# An antibody against a Mycoplasmopsis Smr domain-containing protein

The surface we are covering is mostly helical, mixing polar side chains with a few hydrophobic ones. It belongs to an Smr domain-containing protein from Mycoplasmopsis, and our binder is an antibody Fv, numbered sequentially along each chain. All structures and binding effects here are computed, with none tested experimentally.

Target: MIMTKTIDLHKLNVEQATSKVILALSEAQEKKLTSLEIITGYGSGALRARTLELLESENLTYIEEGPMVIVYFFNNNEDENDDNFSDIEYQKKFQ

Starting antibody: VH: QVQLQESGPGLVAPSQSLSITCTVSGFSLTSFAVNWVRQPPGKGLEWLGMILFSGSTYYNSALKSRLSISKDNSKSQVFLKMNSLHTDDTARYYCARLGAPYLGYWGQGTTLTVSS VL: DIVLTQSPASLSASVGETVTITCRASGNIENLVAWYQQKQGKSPQLLVYYGSNLADGVPSRFSGSGSGTQYSLKINSLQPDDFGSYYCQHLVFLEVTFGGGTKLEIK

Co-folded model of the target and the binder:
Amino acid sequence: MIMTKTIDLHKLNVEQATSKVILALSEAQEKKLTSLEIITGYGSGALRARTLELLESENLTYIEEGPMVIVYFFNNNEDENDDNFSDIEYQKKFQ
Amino acid sequence: QVQLQESGPGLVAPSQSLSITCTVSGFSLTSFAVNWVRQPPGKGLEWLGMILFSGSTYYNSALKSRLSISKDNSKSQVFLKMNSLHTDDTARYYCARLGAPYLGYWGQGTTLTVSS
Amino acid sequence: DIVLTQSPASLSASVGETVTITCRASGNIENLVAWYQQKQGKSPQLLVYYGSNLADGVPSRFSGSGSGTQYSLKINSLQPDDFGSYYCQHLVFLEVTFGGGTKLEIK
């Protein structure tokens, strides 16, 4: 079962946004979401940069898509698309 | 069921170091952040810091120079270390799990007395 | 850092009354607010999160409200079991901050 949540960081300052991301990551783990969609705005903004820094410090797998960052949680859906997730991680890491 | 249990030395002399262990069950430390909070006798709650899923740590800025939080995922243990203890560090020390929602699960706390 | 100021610091009320405890933040915290009850000798227990959502098992006579810098916890039809201390809390950029607390005593 694919479970996704979306949060929106628009209009938040960096401190509020970081706090909202940490709370959403905690919820994603407890509710076993397969992904978390984070609306940060466009690629060079402060909210996006801080969000990516947090995700990277936590060794989380994500992709960037327009104004959005999408985090994937492999442990919450272990049997589904495992090979596809590995390909995505490889492409992201070495592209 | 989610449980957290703190254990510590009880009594420590000033200038010494504190080490308190939070043992958790019912959840994995790779999936949930754990926070440390203290409460001096008759006073309010003071957040000390937290350790996130992969081990990133964040500290109360006023105490950061004296604090260290670490964990052992395989033993389900989180550790709080505090250096250069003062009598003002006398408090009940709690660990609590950050989840959905917020700090929904707390240990019972362990009392630290700093006295000569 | 954002400072939380709770008021009143203490409050006496009778069973059946309605009470309101307030939490004022020194800057906008966008509903990143939780409320906790602590009975004497016990650990804190979460009542309200994200400003207005009740935690599981919390009676509907508890409610949270507010926006921006002003937040409130309301307890309708006060029961004997409601006395104790109440704390507001926010999470802002890697720091958690609690209000100073409100001691609620039953007359």
């Amino acid at each position: 079962m694919i479970m996704t949540k979306t949060i929106d960081l628009h209009k938040l300052n960096v401190e509020q946004a970081t706090s909202k991301v940490i709370l959403a990551l905690s919820e994603a783990q407890e509710k076993k979401l397969t992904s978390l969609e984070i609306i940060t705005g466009y690629g060079s903004g402060a909210l996006r940069a801080r969000t990516l820094e947090l995700l990277e410090s936590e060794n989380l797998t994500y992709i960037e898509e327009g104004p959005m960052v999408i985090v994937y949680f492999f442990n919450n859906n272990e049997d589904e698309n495992d090979d596809n997730f590995s390909d995505i991680e490889y492409q992201k890491k070495f592209q | 069921q989610v449980q957290l249990q703190e254990s510590g030395p009880g009594l420590v002399a000033p200038s010494q170091s504190l080490s308190i262990t939070c043992t958790v069950s019912g959840f994995s430390l790779t999936s949930f952040a754990v926070n440390w909070v203290r409460q001096p006798p008759g006073k309010g709650l003071e957040w000390l810091g937290m350790i996130l899923f992969s081990g990133s740590t964040y500290y109360n800025s006023a105490l950061k120079s004296r604090l260290s939080i670490s964990k052992d995922n395989s033993k389900s243990q989180v550790f709080l270390k505090m250096n250069s203890l003062h009598t003002d560090d006398t408090a009940r020390y709690y660990c609590a799990r950050l989840g959905a929602p917020y700090l929904g699960y707390w240990g019972q706390g362990t009392t630290l007395t700093v006295s000569s | 850092d954002i400072v939380l100021t709770q008021s009143p610091a203490s409050l006496s009320a009778s069973v059946g009354e309605t009470v309101t405890i307030t939490c004022r933040a020194s800057g906008n915290i966008e509903n990143l607010v939780a409320w906790y009850q602590q009975k004497q000798g016990k650990s804190p227990q979460l009542l309200v999160y994200y400003g207005s959502n009740l935690a599981d098992g919390v009676p509907s006579r508890f409610s949270g409200s507010g926006s921006g810098t002003q937040y409130s916890l309301k307890i309708n039809s006060l029961q004997p079991d409601d006395f104790g201390s109440y704390y507001c809390q926010h999470l802002v950029f890697l720091e958690v901050t609690f209000g100073g607390g409100t001691k609620l005593e039953i007359k």

Each round is compared with the parent sequence, our best so far. Contact partners are always target residues.

## Round 1

We begin with four heavy-chain substitutions: methionine in place of Phe32, lysine for Tyr58, valine for Leu98 and tryptophan for Gly99. Phe32 rests against Gln29 and Glu30, and Leu98 against Leu23, while the others only graze the target.

The variant underperforms badly in silico, and no reliable complex emerges. Tryptophan may crowd glycine's space, but we cannot single it out.

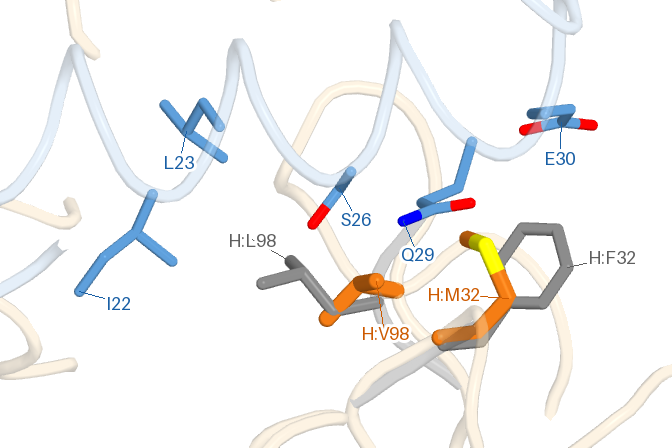
Heavy-chain Met32 and Val98 near target Leu23, Gln29 and Glu30, with old side chains gray, new ones orange and target residues blue. Here and below, any dashes link polar atoms that lie close in one sampled model; a bond that most other predictions lack is treated as absent in the text.

## Round 2

Next comes alanine in place of heavy-chain Ser54, which hydrogen-bonds to Glu58 and the Ser57 backbone.

Predicted binding is greatly improved, and this becomes the parent sequence. Alanine gives up the hydroxyl's bonds but keeps its packing and backbone bond to Glu58. Heavy-chain Gly55 adds another backbone bond there, and heavy-chain Met50 reaches Ile22. Despite some lost packing elsewhere, the loop probably seats better with this small, nonpolar side chain.

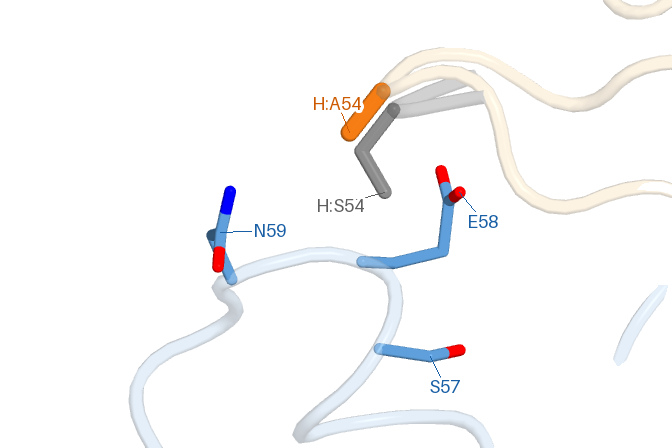
Alanine in place of heavy-chain Ser54, beside target Ser57, Glu58 and Asn59.

## Round 3

We try arginine in place of heavy-chain Ala54, which contacts Glu58, and tryptophan for heavy-chain Leu103, which lacks a steady partner. Leucine also replaces light-chain Glu30, next to Leu12.

The modelled interaction gets much weaker. Arginine bonds to Asn76 and the Asn59 backbone, and leucine adds Gln16, but the antibody shifts and heavy-chain packing on Ile22 and Ser26 is lost. The new contacts apparently cannot compensate.

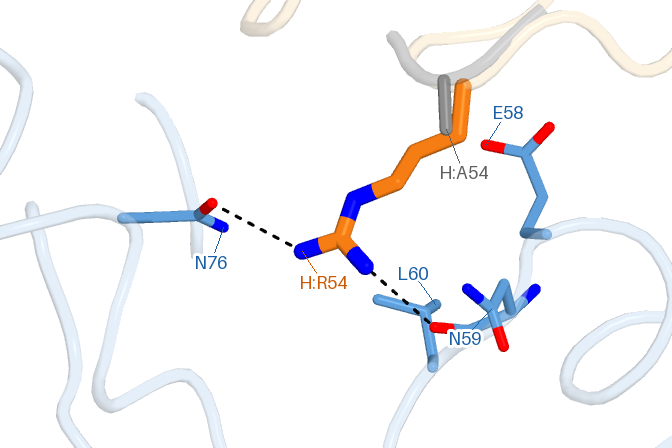
Arginine in place of heavy-chain Ala54, with target Glu58, Asn59 and Asn76.

## Round 4

Now we put isoleucine in place of heavy-chain Ala54, and glutamine at both heavy-chain Leu98 and light-chain Leu94. The old residues touch Glu58, Leu23 with Ser26, and Glu15, respectively.

By the score this is far inferior, with no trustworthy binding arrangement. Bulk at position 54 or polarity facing Leu23 could be responsible.

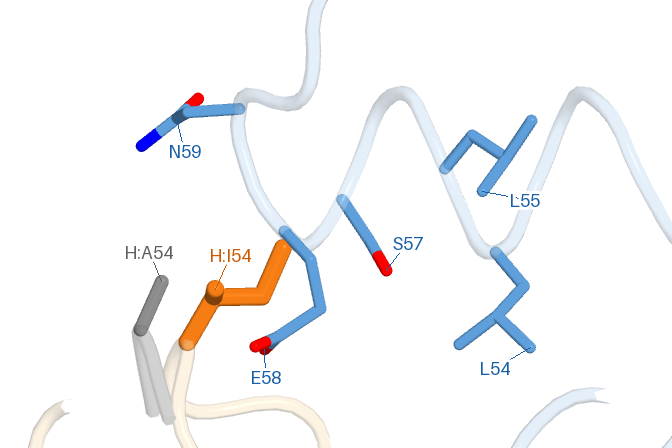
Isoleucine in place of heavy-chain Ala54, near target Ser57 and Glu58.

## Round 5

The heavy chain receives methionine in place of Phe32, glutamine for Leu52 and isoleucine for Ser56. Phe32 touches Glu30, Leu52 lies against Ile22 and Glu58, and Ser56 hydrogen-bonds to Ser57 and Glu58.

Predicted binding is sharply reduced, and the docking is uncertain. Disturbing packing and hydrogen bonds together may be too much.

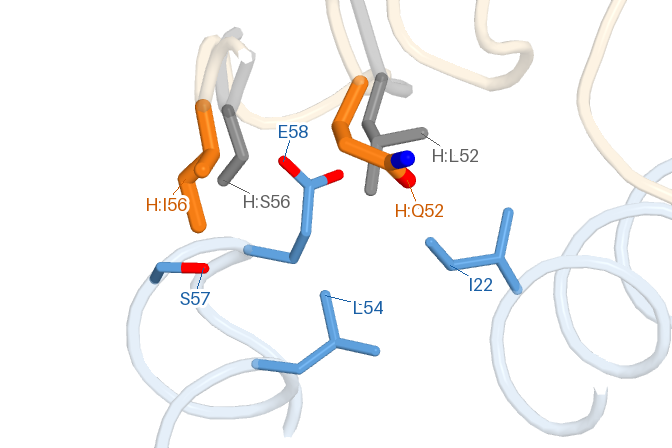
Heavy-chain Gln52 and Ile56 near target Ile22, Ser57 and Glu58.

## Round 6

Staying on the heavy chain, we test tyrosine in place of Ser28, alanine for Ser56 and leucine for Gly99. Ser28 has no steady partner, Ser56 bonds to Ser57 and Glu58, and Gly99 skims Ser26 and Glu30.

This heavily underperforms in silico, again without a dependable complex. Both enlargements of Gly99 accompany large losses, suggesting limited room, though neither comes alone.

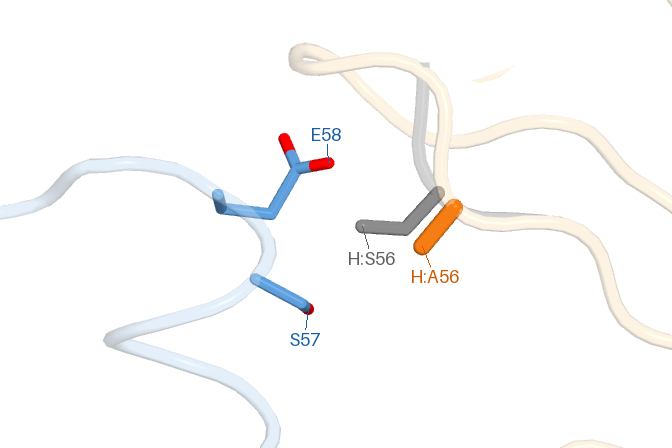
Alanine in place of heavy-chain Ser56, beside target Ser57 and Glu58.

## Round 7

We put threonine in place of heavy-chain Ser56, and serine at heavy-chain Ala100 and light-chain Leu94. Ser56 bonds to Ser57 and Glu58, Ala100 touches Glu27 and bonds through its backbone to Glu30, and Leu94 touches Glu15.

The modelled interaction gets stronger, so all three carry forward. Threonine keeps bonds to both partners, Ser100 adds one to Glu30, and Ser94 only brushes Glu15. A hydroxyl suits a carboxylate, so Ser100 plausibly contributes, but credit belongs to the set.

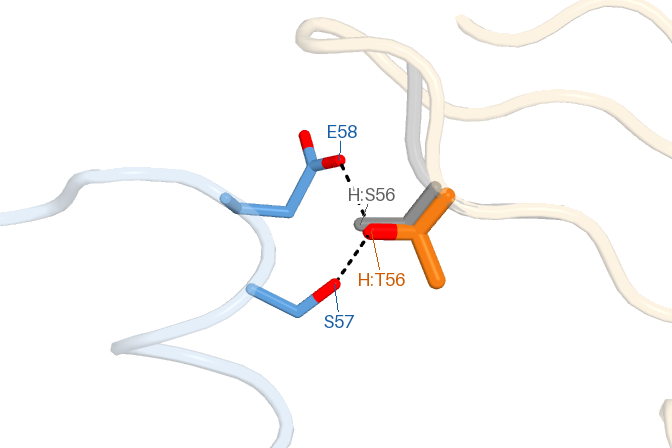
Threonine in place of heavy-chain Ser56, with target Ser57 and Glu58.

## Round 8

The heavy chain takes tyrosine in place of Phe32, beside Glu30, and methionine for Tyr58, beside Thr18 and Ile22. The light chain takes tyrosine for Asn28, backbone-bonded to Gln16, and lysine for Glu30, beside Leu12.

Predicted binding is essentially unchanged, and the parent sequence stays. Methionine loses Thr18 but holds Ile22, and the others keep their partners, which may explain why even a charge reversal is tolerated.

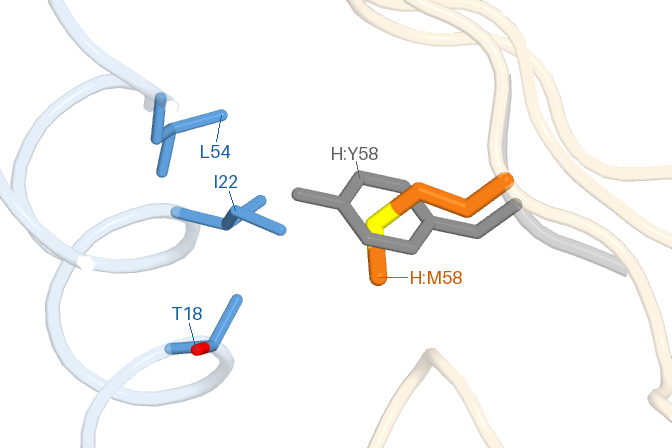
Methionine in place of heavy-chain Tyr58, near target Thr18 and Ile22.

## Round 9

We introduce tyrosine in place of heavy-chain Gly55, backbone-bonded to Glu58, and glycine for heavy-chain Tyr102, which touches Leu23. Phenylalanine replaces heavy-chain Leu103 and asparagine replaces light-chain Glu95, both without steady partners.

This outperforms the parent sequence in silico and succeeds it. Tyr55 keeps the backbone bond, while the other three make no steady contact. Heavy-chain Pro101 now meets Leu23, heavy-chain Phe32 regains Gln29, and light-chain Ser94 settles against Glu15. The benefit may be indirect, through loop rearrangement.

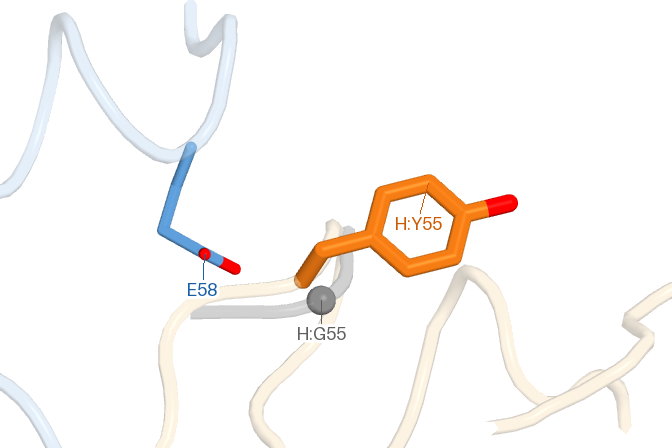
Tyrosine in place of heavy-chain Gly55, beside target Glu58.

## Round 10

On the heavy chain, we try methionine in place of Phe53, which covers Leu25 and Ser26, and lysine for Pro101, on Leu23. On the light chain, valine replaces Glu30, on Leu12, and isoleucine replaces Val92, on Glu15 and Gln16.

The variant is level by the score and is set aside. Methionine keeps Leu25, lysine loses Leu23, and heavy-chain Arg97 loses its salt bridge to Glu30. New contacts with Gln16, Ser19, Lys20 and Gln29 may offset the losses.

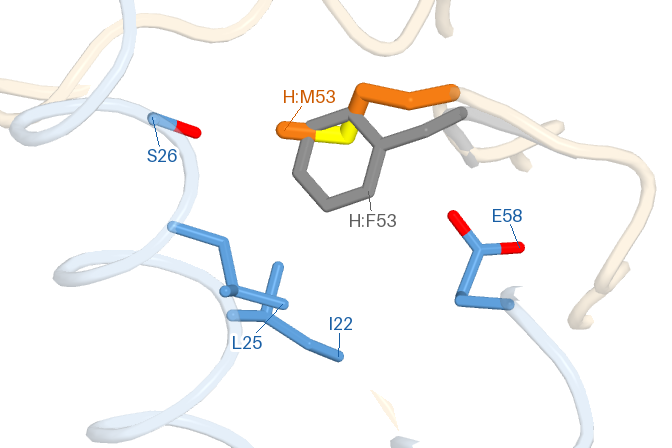
Methionine in place of heavy-chain Phe53, near target Leu25, Ser26 and Glu58.

## Round 11

Here is a single substitution: tyrosine in place of heavy-chain Phe32, which lies against Gln29 and Glu30.

The modelled interaction holds steady, so we keep phenylalanine. Tyrosine packs the same way, and new heavy-chain backbone bonds to Ser26 bring no evident advantage. Either ring seems adequate.

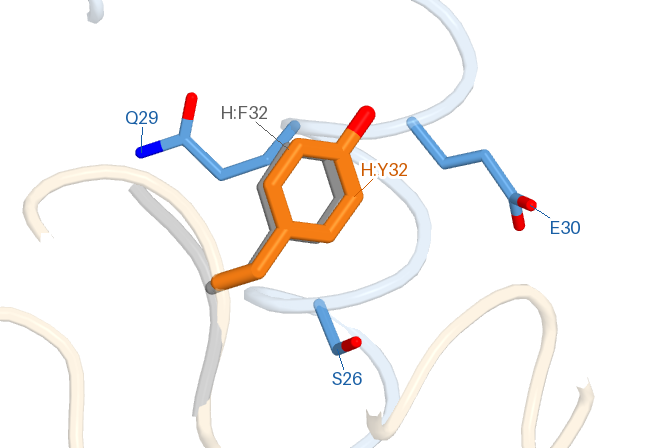
Tyrosine in place of heavy-chain Phe32, with target Ser26, Gln29 and Glu30.

## Round 12

The heavy chain gets leucine in place of both Ser31 and Met50, and arginine for Ser100, which contact Gln29, Ile22 and Glu30, respectively. Glutamine replaces light-chain Phe93, which spans Ser19, Ile22 and Leu23.

Predicted binding falls steeply. Leu31 keeps Gln29, but Leu50 misses Ile22, glutamine packs only against Thr18, and arginine holds Glu30 by just its backbone bond. Uncovering the hydrophobic patch is a likely cost.

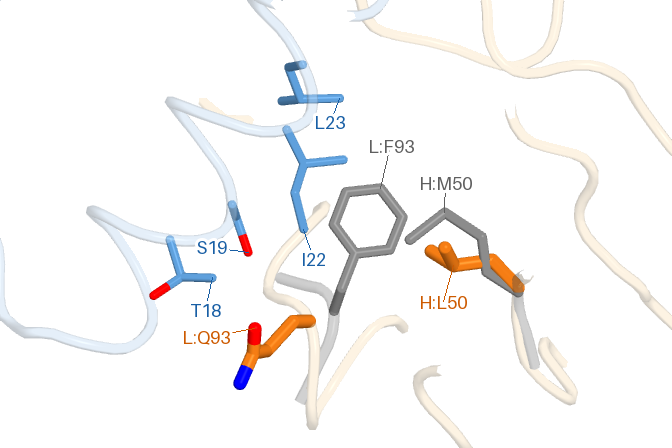
Light-chain Gln93 and heavy-chain Leu50 near target Thr18, Ser19, Ile22 and Leu23.

## Round 13

We test asparagine in place of heavy-chain Tyr55 and leucine for heavy-chain Thr56. Both old residues bond to Glu58, and Thr56 also to Ser57. Histidine replaces light-chain Glu30, on Leu12, and aspartate replaces light-chain Tyr50, which grazes Lys20.

In silico it is a draw, and the parent sequence stands. Both backbone bonds to Glu58 survive, leucine packs against Ser57 and Glu58, and asparagine bonds to the Ser57 backbone. The hydroxyl at position 56 appears dispensable in this setting.

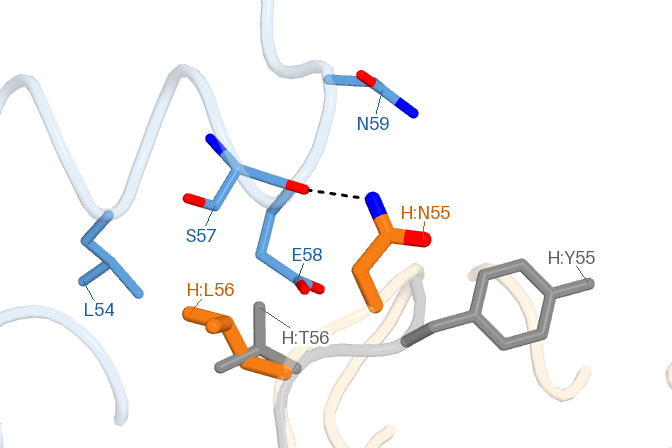
Heavy-chain Asn55 and Leu56 beside target Ser57 and Glu58.

## Round 14

We put histidine in place of heavy-chain Tyr58, on Ile22. The light chain takes leucine for Tyr50, near Lys20, proline for Phe93, on Ser19, Ile22 and Leu23, and asparagine for Ser94, bonded to Glu15.

The result is far inferior by the score. Histidine scarcely reaches Ile22, and asparagine loses Glu15. Proline, lacking an amide hydrogen, drops position 93's backbone bond to Ser19 and also leaves Leu23. Several losses probably add up.

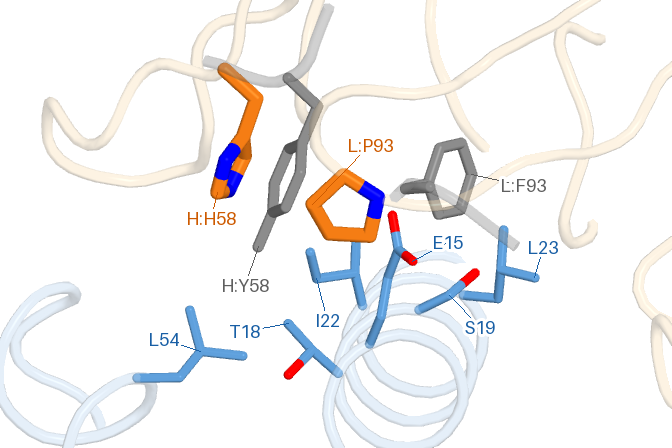
Light-chain Pro93 and heavy-chain His58 near target Ser19, Ile22 and Leu23.

## Round 15

We try leucine in place of heavy-chain Phe53, Tyr58 and Tyr105. Phe53 covers Leu25 and Ser26, Tyr58 touches Ile22, and Tyr105 skims Glu30.

Predicted binding is reduced. Leu53 packs against Gln29 instead, Leu58 hardly meets Ile22, and heavy-chain Met50 loses Ile22 too. Leucine may lack the reach of the rings, or of the methionines tolerated at 53 and 58.

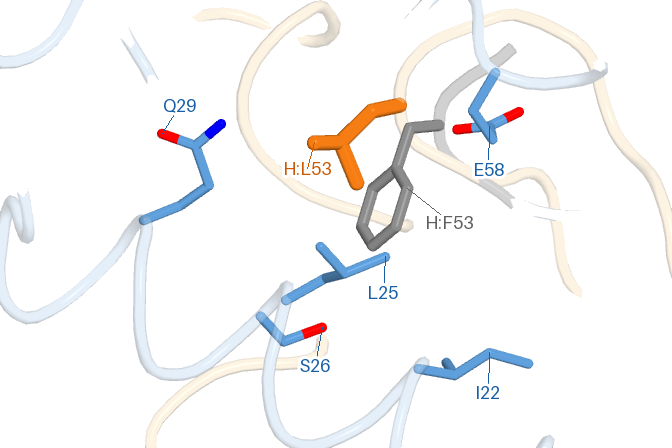
Leucine in place of heavy-chain Phe53, near target Leu25, Ser26 and Gln29.

## What this target wants

Our best design comes from round 9 and carries the substitutions of rounds 2, 7 and 9. It far outperforms the start in silico, with a confidently modelled interface.

Final antibody: VH: QVQLQESGPGLVAPSQSLSITCTVSGFSLTSFAVNWVRQPPGKGLEWLGMILFAYTTYYNSALKSRLSISKDNSKSQVFLKMNSLHTDDTARYYCARLGSPGFGYWGQGTTLTVSS VL: DIVLTQSPASLSASVGETVTITCRASGNIENLVAWYQQKQGKSPQLLVYYGSNLADGVPSRFSGSGSGTQYSLKINSLQPDDFGSYYCQHLVFSNVTFGGGTKLEIK

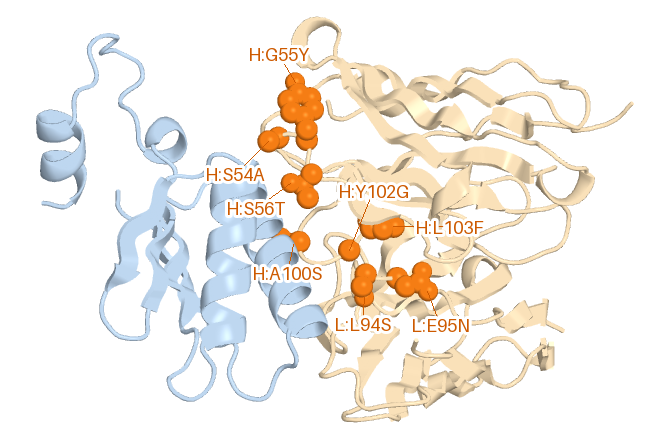
The final complex, with the target pale blue, the antibody pale orange and substituted side chains as orange spheres.

The predictions favor hydrophobic cover for target Ile22, Leu23 and Leu25, supplied by heavy-chain Met50, Leu52, Phe53, Tyr58, Leu98 and Pro101 and light-chain Phe93. Target Glu58 takes backbone hydrogen bonds from heavy-chain positions 53 to 56, where alanine at 54 is the only isolated gain. Target Glu30 pairs with heavy-chain Arg97 and Ser100 beside an aromatic ring at 32, while light-chain Ser94 offers a hydroxyl to target Glu15. Light-chain position 30 looks permissive.

Though the evidence comes from combined substitutions, the predictions argue against bulk at heavy-chain 54 and 99, removing the ring at light-chain 93, and thinning the packing around target Ile22.